The binder covers an exposed β-strand edge and a neighbouring helix on protein N-terminal glutamine amidohydrolase from Clupeocephala. A 65-residue minibinder, it pairs its second strand with that edge and rests its first two helices alongside. Every structure and outcome here is computed, and none is measured in an assay.

Target sequence: MYEEGISPEFTAITPPRADCVYTSCYCEENVWKLCEHIQSQGTCSLDEVYAVFISNENKSIPIWRQKSSRGSEPVIWDYHVVLLHFNPQAQSFVYDLDTTLPFPCPADVYSREAFRSDGVLKPEFRRQVRDVGVFVFV

Starting binder: QPIIFYLKGNQFIVLIQAREYMKNFKKYIKAAKYFIEFITEFSDEDDDDFYLYALEFFEKYFKKQ

The predicted pose of the binder on its target:
Amino acid sequence: MYEEGISPEFTAITPPRADCVYTSCYCEENVWKLCEHIQSQGTCSLDEVYAVFISNENKSIPIWRQKSSRGSEPVIWDYHVVLLHFNPQAQSFVYDLDTTLPFPCPADVYSREAFRSDGVLKPEFRRQVRDVGVFVFV
Amino acid sequence: QPIIFYLKGNQFIVLIQAREYMKNFKKYIKAAKYFIEFITEFSDEDDDDFYLYALEFFEKYFKKQ
Repeated sequence: MYEEGISPEFTAITPPRADCVYTSCYCEENVWKLCEHIQSQGTCSLDEVYAVFISNENKSIPIWRQKSSRGSEPVIWDYHVVLLHFNPQAQSFVYDLDTTLPFPCPADVYSREAFRSDGVLKPEFRRQVRDVGVFVFV
Repeated sequence: QPIIFYLKGNQFIVLIQAREYMKNFKKYIKAAKYFIEFITEFSDEDDDDFYLYALEFFEKYFKKQ
């Protein structure tokens, strides 16, 4: 449990989404700027923070709940970069500047909402971020 | 050990600790783009072969550990 007076569910490590440095289609740099903010403000240890590259074998990954989507359709990325905060209590929060989901978003909610199965993909190729929950540290 | 990835089906995630990402930004961006191109050539491989190729790629590209 965190220190008294601090809620782990609501302790953001970045500015509010509207105040973050953002350039459309520059997800790598946008995430770098988030890391820079965290380091300069000391909102948490950088050892708890990761840049996350997301893609698939087809270089064509559909992601739902994106600001640039048309209606409820996914946006198709060749790859996408988001920030992950993984705290010592094994709670995970995703910071995706391109999402219409909360900022931050609990990782299980993000996985479920951003990586929905679609009916046009074969079942053996439908995978969610949470379904790939075993990390290999090299 | 700054690079973490795992594979399930045809999707993958590469995690890079924030300190490494900030320190070696252009190197990691370049590596990630090469990796994405690399893995599209092996989309028909089974998961075990893919993992070995991915590990070999990152070890070759990032030999300083």

Each candidate is built on the baseline, the best design so far. Swapped residues belong to the binder, and the partners they touch belong to the target.

Arg19Ala/Lys33Gln/Ile36Val alters Arg19, which touches Leu46 and forms a salt bridge with Asp47, Lys33, which touches Tyr79, and Ile36, which touches Lys59 and Tyr79. Neither variant nor baseline is predicted to be the better binder. The pose shifts, Ala19 and Gln33 only graze the target, and Val36 keeps Lys59. Salt bridges to both Asp47 and Lys59 vanish, suggesting that they contribute little, as is common near water.

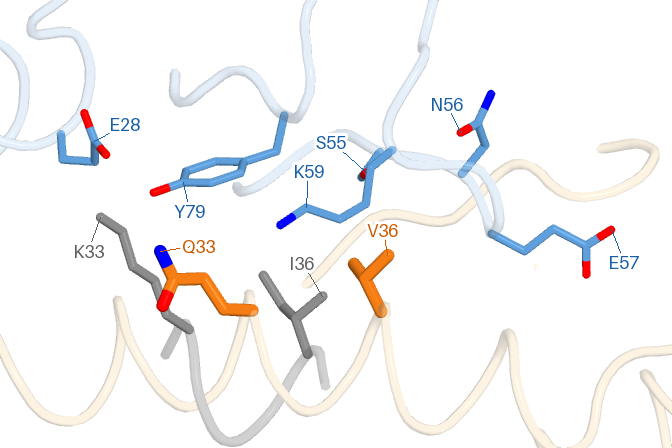
Ile36Val and Lys33Gln near target Lys59 and Tyr79, with old side chains gray, new ones orange and target residues blue. In every panel, a dashed line is a polar contact in that particular model; the text follows the consensus of the predictions, so the two can differ.

Ile4Leu/Leu55Tyr changes two residues without steady target contacts. We would expect binding on par with the baseline's. The replacements also stay clear of the target, which probably explains the tie.

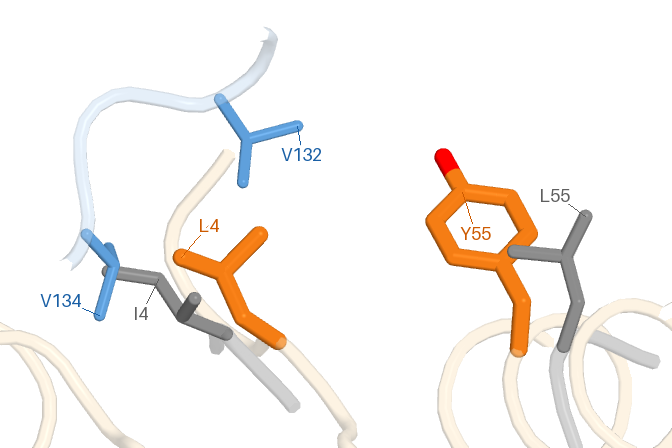
Ile4Leu and Leu55Tyr with target Val132 and Val134, the old binder overlaid on the new pose.

Gln17Arg/Arg19Gln replaces Gln17, which lies against Tyr50, and the salt-bridging Arg19. Set against the baseline, its computed binding is indistinguishable. In a shifted pose, Arg17 keeps Tyr50 and Gln19 only brushes Leu46. The bridge to Asp47 again appears dispensable.

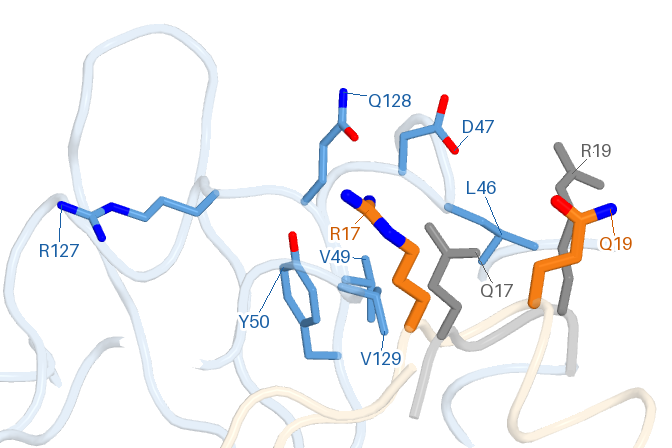
Gln17Arg and Arg19Gln near target Leu46, Asp47 and Tyr50.

Lys8Tyr/Thr40Gln alters Lys8, which has no steady partner, and Thr40, which skims Glu57 and Lys59. Predicted binding stays level. Tyr8 meets Gly119, Val120 and Phe125, and both new residues hydrogen-bond to the target backbone. However, the pose moves and binder Asn10 loses its backbone bond to Glu57, so gains may cancel losses.

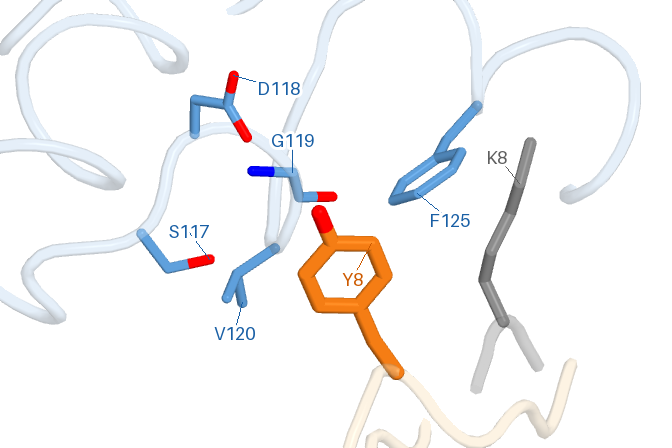
Lys8Tyr with target Gly119, Val120 and Phe125, the old binder overlaid on the new pose.

Leu15Ile/Gln17Phe changes Leu15, which touches Tyr50 and Val52, and its neighbour on Tyr50, Gln17. The pair probably makes no difference to predicted binding. Both replacements keep those partners, so the extra aromatic ring seems to find nothing new to bury.

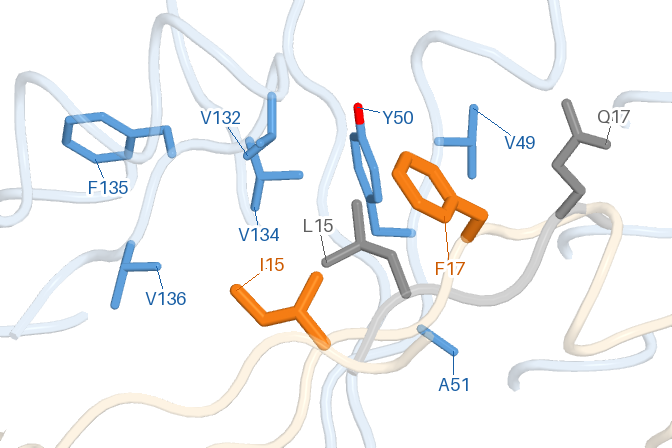
Leu15Ile and Gln17Phe near target Tyr50 and Ala51.

Val14Ala/Ile16Ala acts on the paired strand, where Val14 bonds to the Phe53 backbone and Ile16 bonds to the Ala51 backbone while packing against Phe53. This probably leaves the binder holding far less tightly, and no reliable pose is predicted. Alanine can still form backbone bonds, but it favors strands less and fills less space than these β-branched residues, which may undermine the pairing.

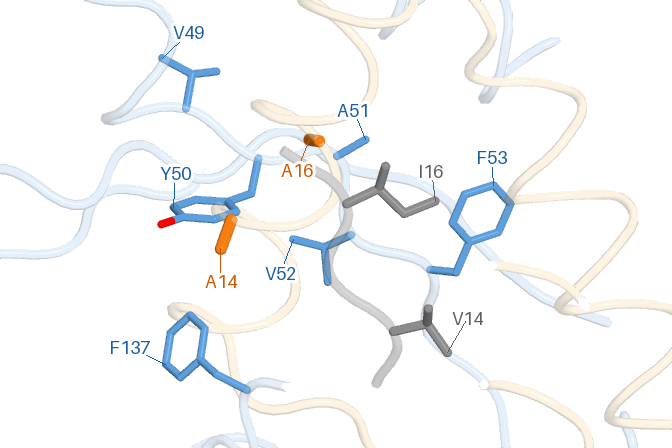
Val14Ala and Ile16Ala overlaid on the earlier pose, beside target Ala51, Val52 and Phe53.

Ile13Leu/Met22Leu alters Ile13, which touches Val52, and Met22, which lies along Trp32, Cys35, Glu36 and Gln39. Of the two designs, the predicted better binder is the variant, which becomes the baseline. Leu13 adds Ile54 and Leu22 adds Leu46, each keeping its old partners. Fuller hydrophobic packing is a plausible cause, though neither swap can be credited alone.

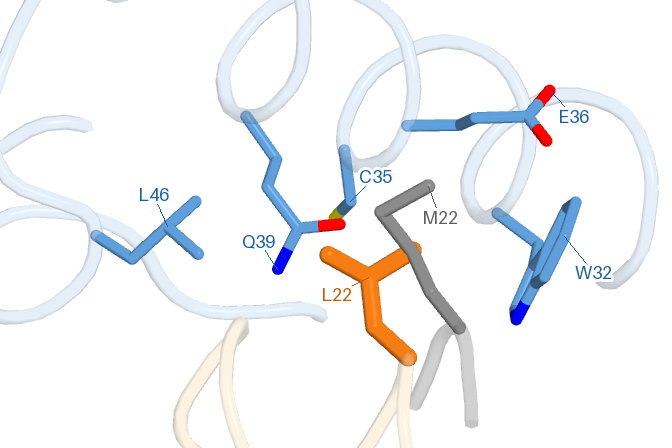
Met22Leu among target Trp32, Cys35, Glu36, Gln39 and Leu46.

Phe12Leu/Phe25His replaces Phe12, which bonds to the Ser55 backbone and covers Ser55 and Asn56, and Phe25, which rests on Glu28, Glu29 and Trp32. We would expect binding far weaker than the baseline's. The model cannot place the variant with confidence. Leucine lacks the flat ring and histidine is smaller and more polar, so either could spoil the packing.

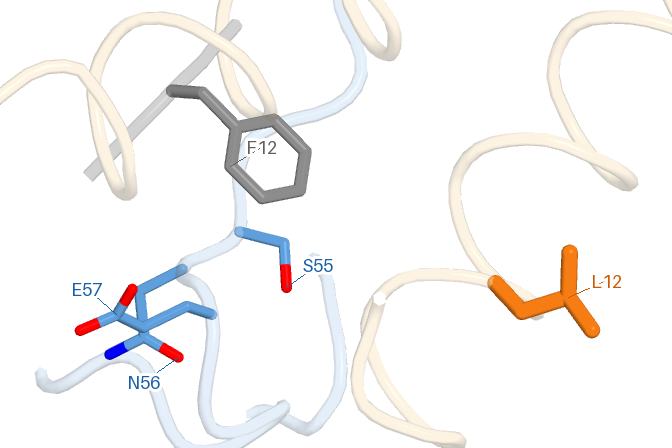
Phe12Leu overlaid on the earlier pose, beside target Ser55, Asn56 and Glu57.

Phe12Lys/Ile16Arg changes two residues that pair with the target strand, at Ser55 and Ala51 respectively. Its computed binding is far inferior to the baseline's, with no dependable pose. Charged groups are costly to remove from water, and they probably fit poorly where nonpolar side chains were packed.

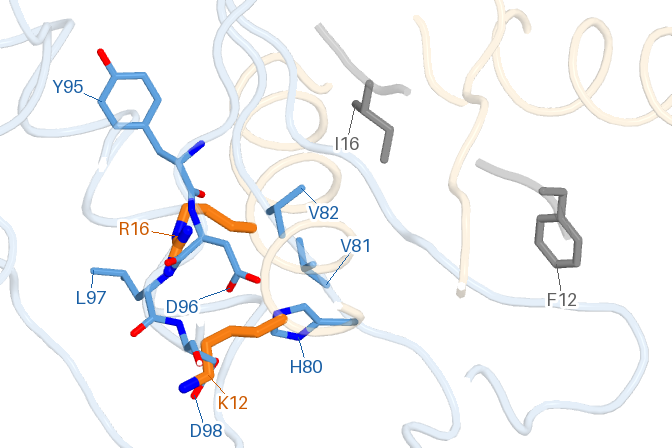
Phe12Lys and Ile16Arg overlaid on the earlier pose, with target His80, Val81 and Val82.

Gln11Tyr/Ile29Arg alters Gln11, which touches Ile61, and Ile29, which touches Glu28. Predicted binding drops sharply. Without a trustworthy pose, contacts cannot explain the loss. Arginine might seem a match for glutamate, but it could disrupt packing beneath the binder's helix, or tyrosine could be too bulky.

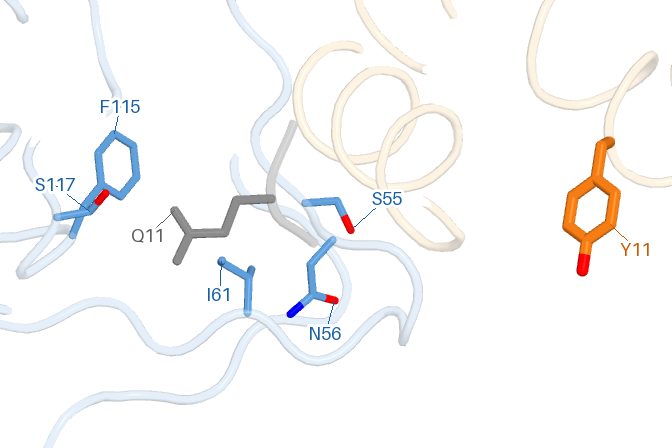
Gln11Tyr overlaid on the earlier pose, near target Ile61 and Phe115.

Val14Ile/Phe25Met changes Val14, the backbone partner of Phe53, and Phe25, which rests against Trp32 and its helix. The pair probably impairs binding severely, and the model finds no convincing pose. Isoleucine adds just one carbon, so losing the ring beside Trp32 is the more suspect change, although this candidate cannot separate them.

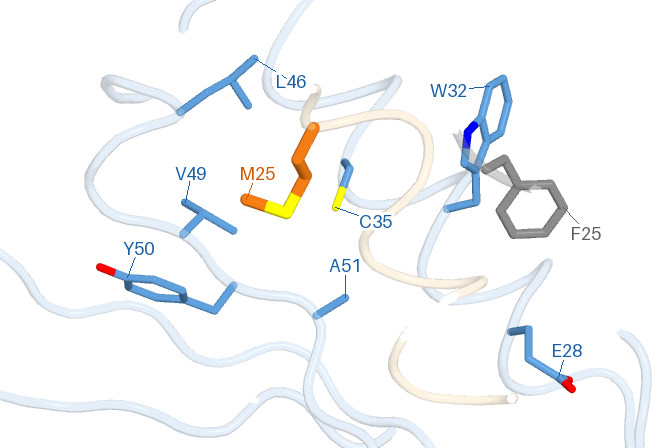
Phe25Met overlaid on the earlier pose, near target Glu28 and Trp32.

Leu7Val/Tyr21His/Ile36Asp alters Leu7, which has no steady contact, Ile36, now touching Ser55, Lys59 and Tyr79, and Tyr21. That tyrosine hydrogen-bonds to the Glu28 backbone and nestles among Val31, Trp32, Ala51 and Phe53. The swaps are predicted to leave the binder attached far less tightly. In a shifted pose, His21 keeps the hydrogen bond but loses Val31. Asp36 gives up Ser55 and Tyr79 and takes over the Lys59 salt bridge from binder Glu37. The new charge pair apparently cannot repay the lost packing.

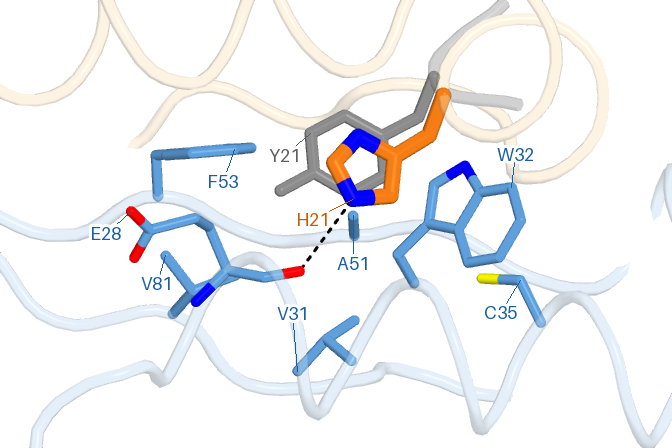
Tyr21His among target Glu28, Val31, Trp32, Ala51 and Phe53.

Gln11Ile/Val14Ile changes Gln11, beside Ile61, and Val14, bonded to the Phe53 backbone. The better binder in the prediction is the variant, which becomes the baseline. Ile11 touches Phe115 as well as Ile61, and Ile14 adds packing against Phe53. Both are strand-favoring residues that plausibly bury more nonpolar surface. Since Ile14 is accepted here, Phe25Met probably caused the earlier collapse.

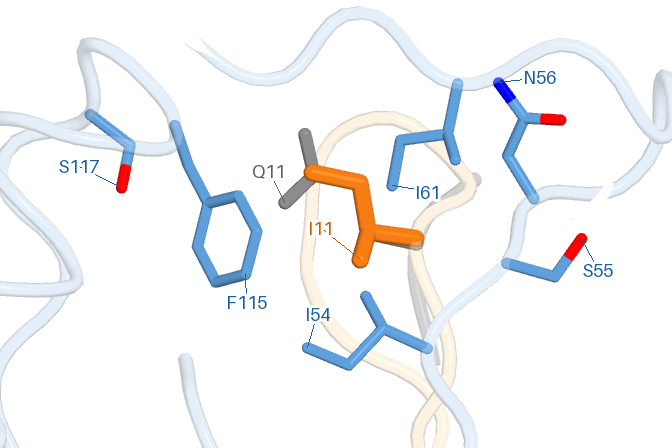
Gln11Ile near target Ile54, Ile61 and Phe115.

Tyr6Phe/Gln17Pro/Glu45Leu alters Gln17, against Tyr50, and two residues without steady contacts. We would expect stronger binding than the baseline's, and all three swaps carry forward. Pro17 keeps Tyr50, while Phe6 and Leu45 remain off the target. Elsewhere, binder Leu7 and Leu13 reach target Phe115, and binder Asn10 gains a hydrogen bond to Glu57. The swapped residues' own contacts do not explain the gain, though proline may stiffen the junction between strand and helix.

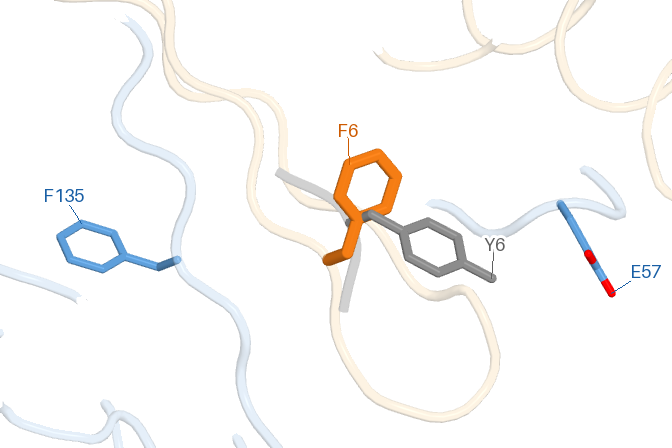
Tyr6Phe with target Glu57 and Phe135.

Leu13Tyr/Phe25Leu/Ala32Leu changes Leu13, which touches Val52, Ile54 and Phe115, Phe25, on Glu28, Glu29 and Trp32, and Ala32, on Phe53. Against the baseline, its computed binding is inferior. Tyr13 loses Phe115, Leu25 keeps only Trp32, and Leu32 stays on Phe53. The pose shifts and binder Asn10 loses its hydrogen bonds to Glu57, suggesting that the resized side chains unseat the strand's end.

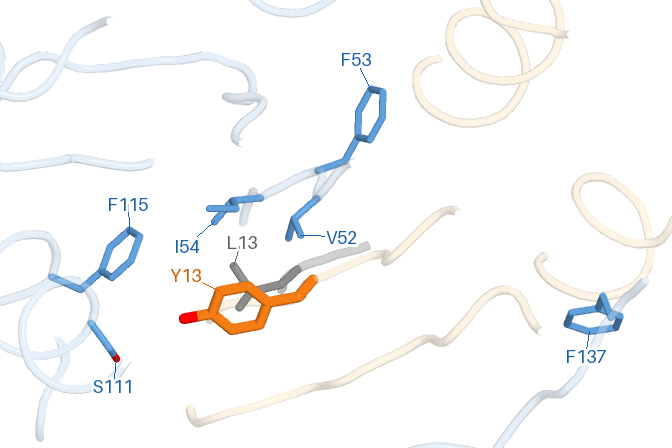
Leu13Tyr among target Val52, Ile54 and Phe115.

Ile4Gln/Thr40Lys replaces Ile4, which lacks a steady partner, and Thr40, now packed against Asn58 and Lys59. Predicted binding drops. Both new residues merely graze the target, and binder Leu7 and Leu13 lose Phe115. Lys40 may be repelled by target Lys59, or polar Gln4 may loosen the binder's fold.

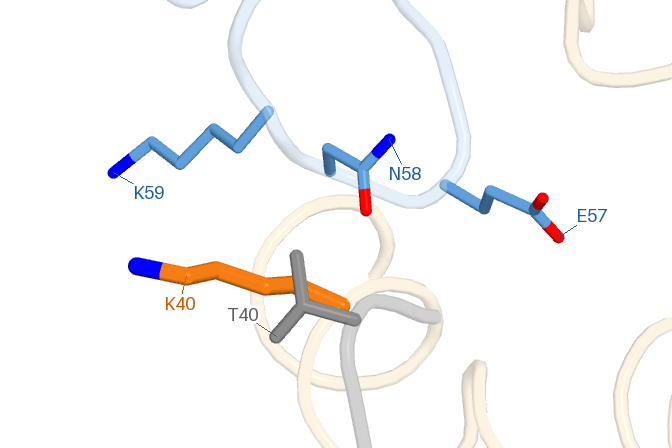
Thr40Lys beside target Glu57, Asn58 and Lys59.

The best design carries Tyr6Phe/Gln11Ile/Ile13Leu/Val14Ile/Gln17Pro/Met22Leu/Glu45Leu. It has a confidently modelled interface and is predicted to bind far better than the starting binder.

Final binder: QPIIFFLKGNIFLILIPAREYLKNFKKYIKAAKYFIEFITEFSDLDDDDFYLYALEFFEKYFKKQ

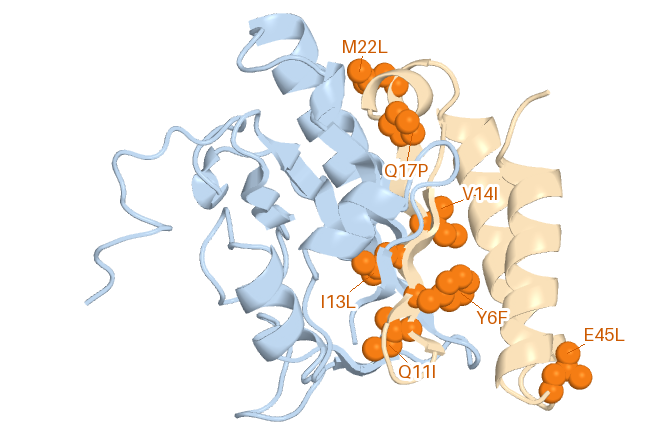
The final complex, with the target pale blue, the binder pale orange and side chains that differ from the start as orange spheres.

The predictions favor a binder whose residues 10, 12, 14, 16 and 18 pair through their backbones with the target from Glu57 to Val49. Along that strand they favor phenylalanine at 12, isoleucine at 11, 14 and 16, and leucine at 13, covering a largely nonpolar surface that includes target Phe53, Ile54, Ile61 and Phe115. Against the target helix bearing Trp32, they favor binder Tyr21, Leu22 and Phe25. Binder position 17 accepts varied side chains, with proline in the best design, and the salt bridge from 19 appears optional.

The changes to avoid, with the caution that all were made in combination, are shrinking the strand residues at 12, 14 and 16, replacing the aromatic rings at 21 and 25, and introducing charge at packed positions such as 12, 16, 29, 36 and 40. In these models, the target rewards an intact strand pairing flanked by snug hydrophobic packing more than it rewards charge pairs.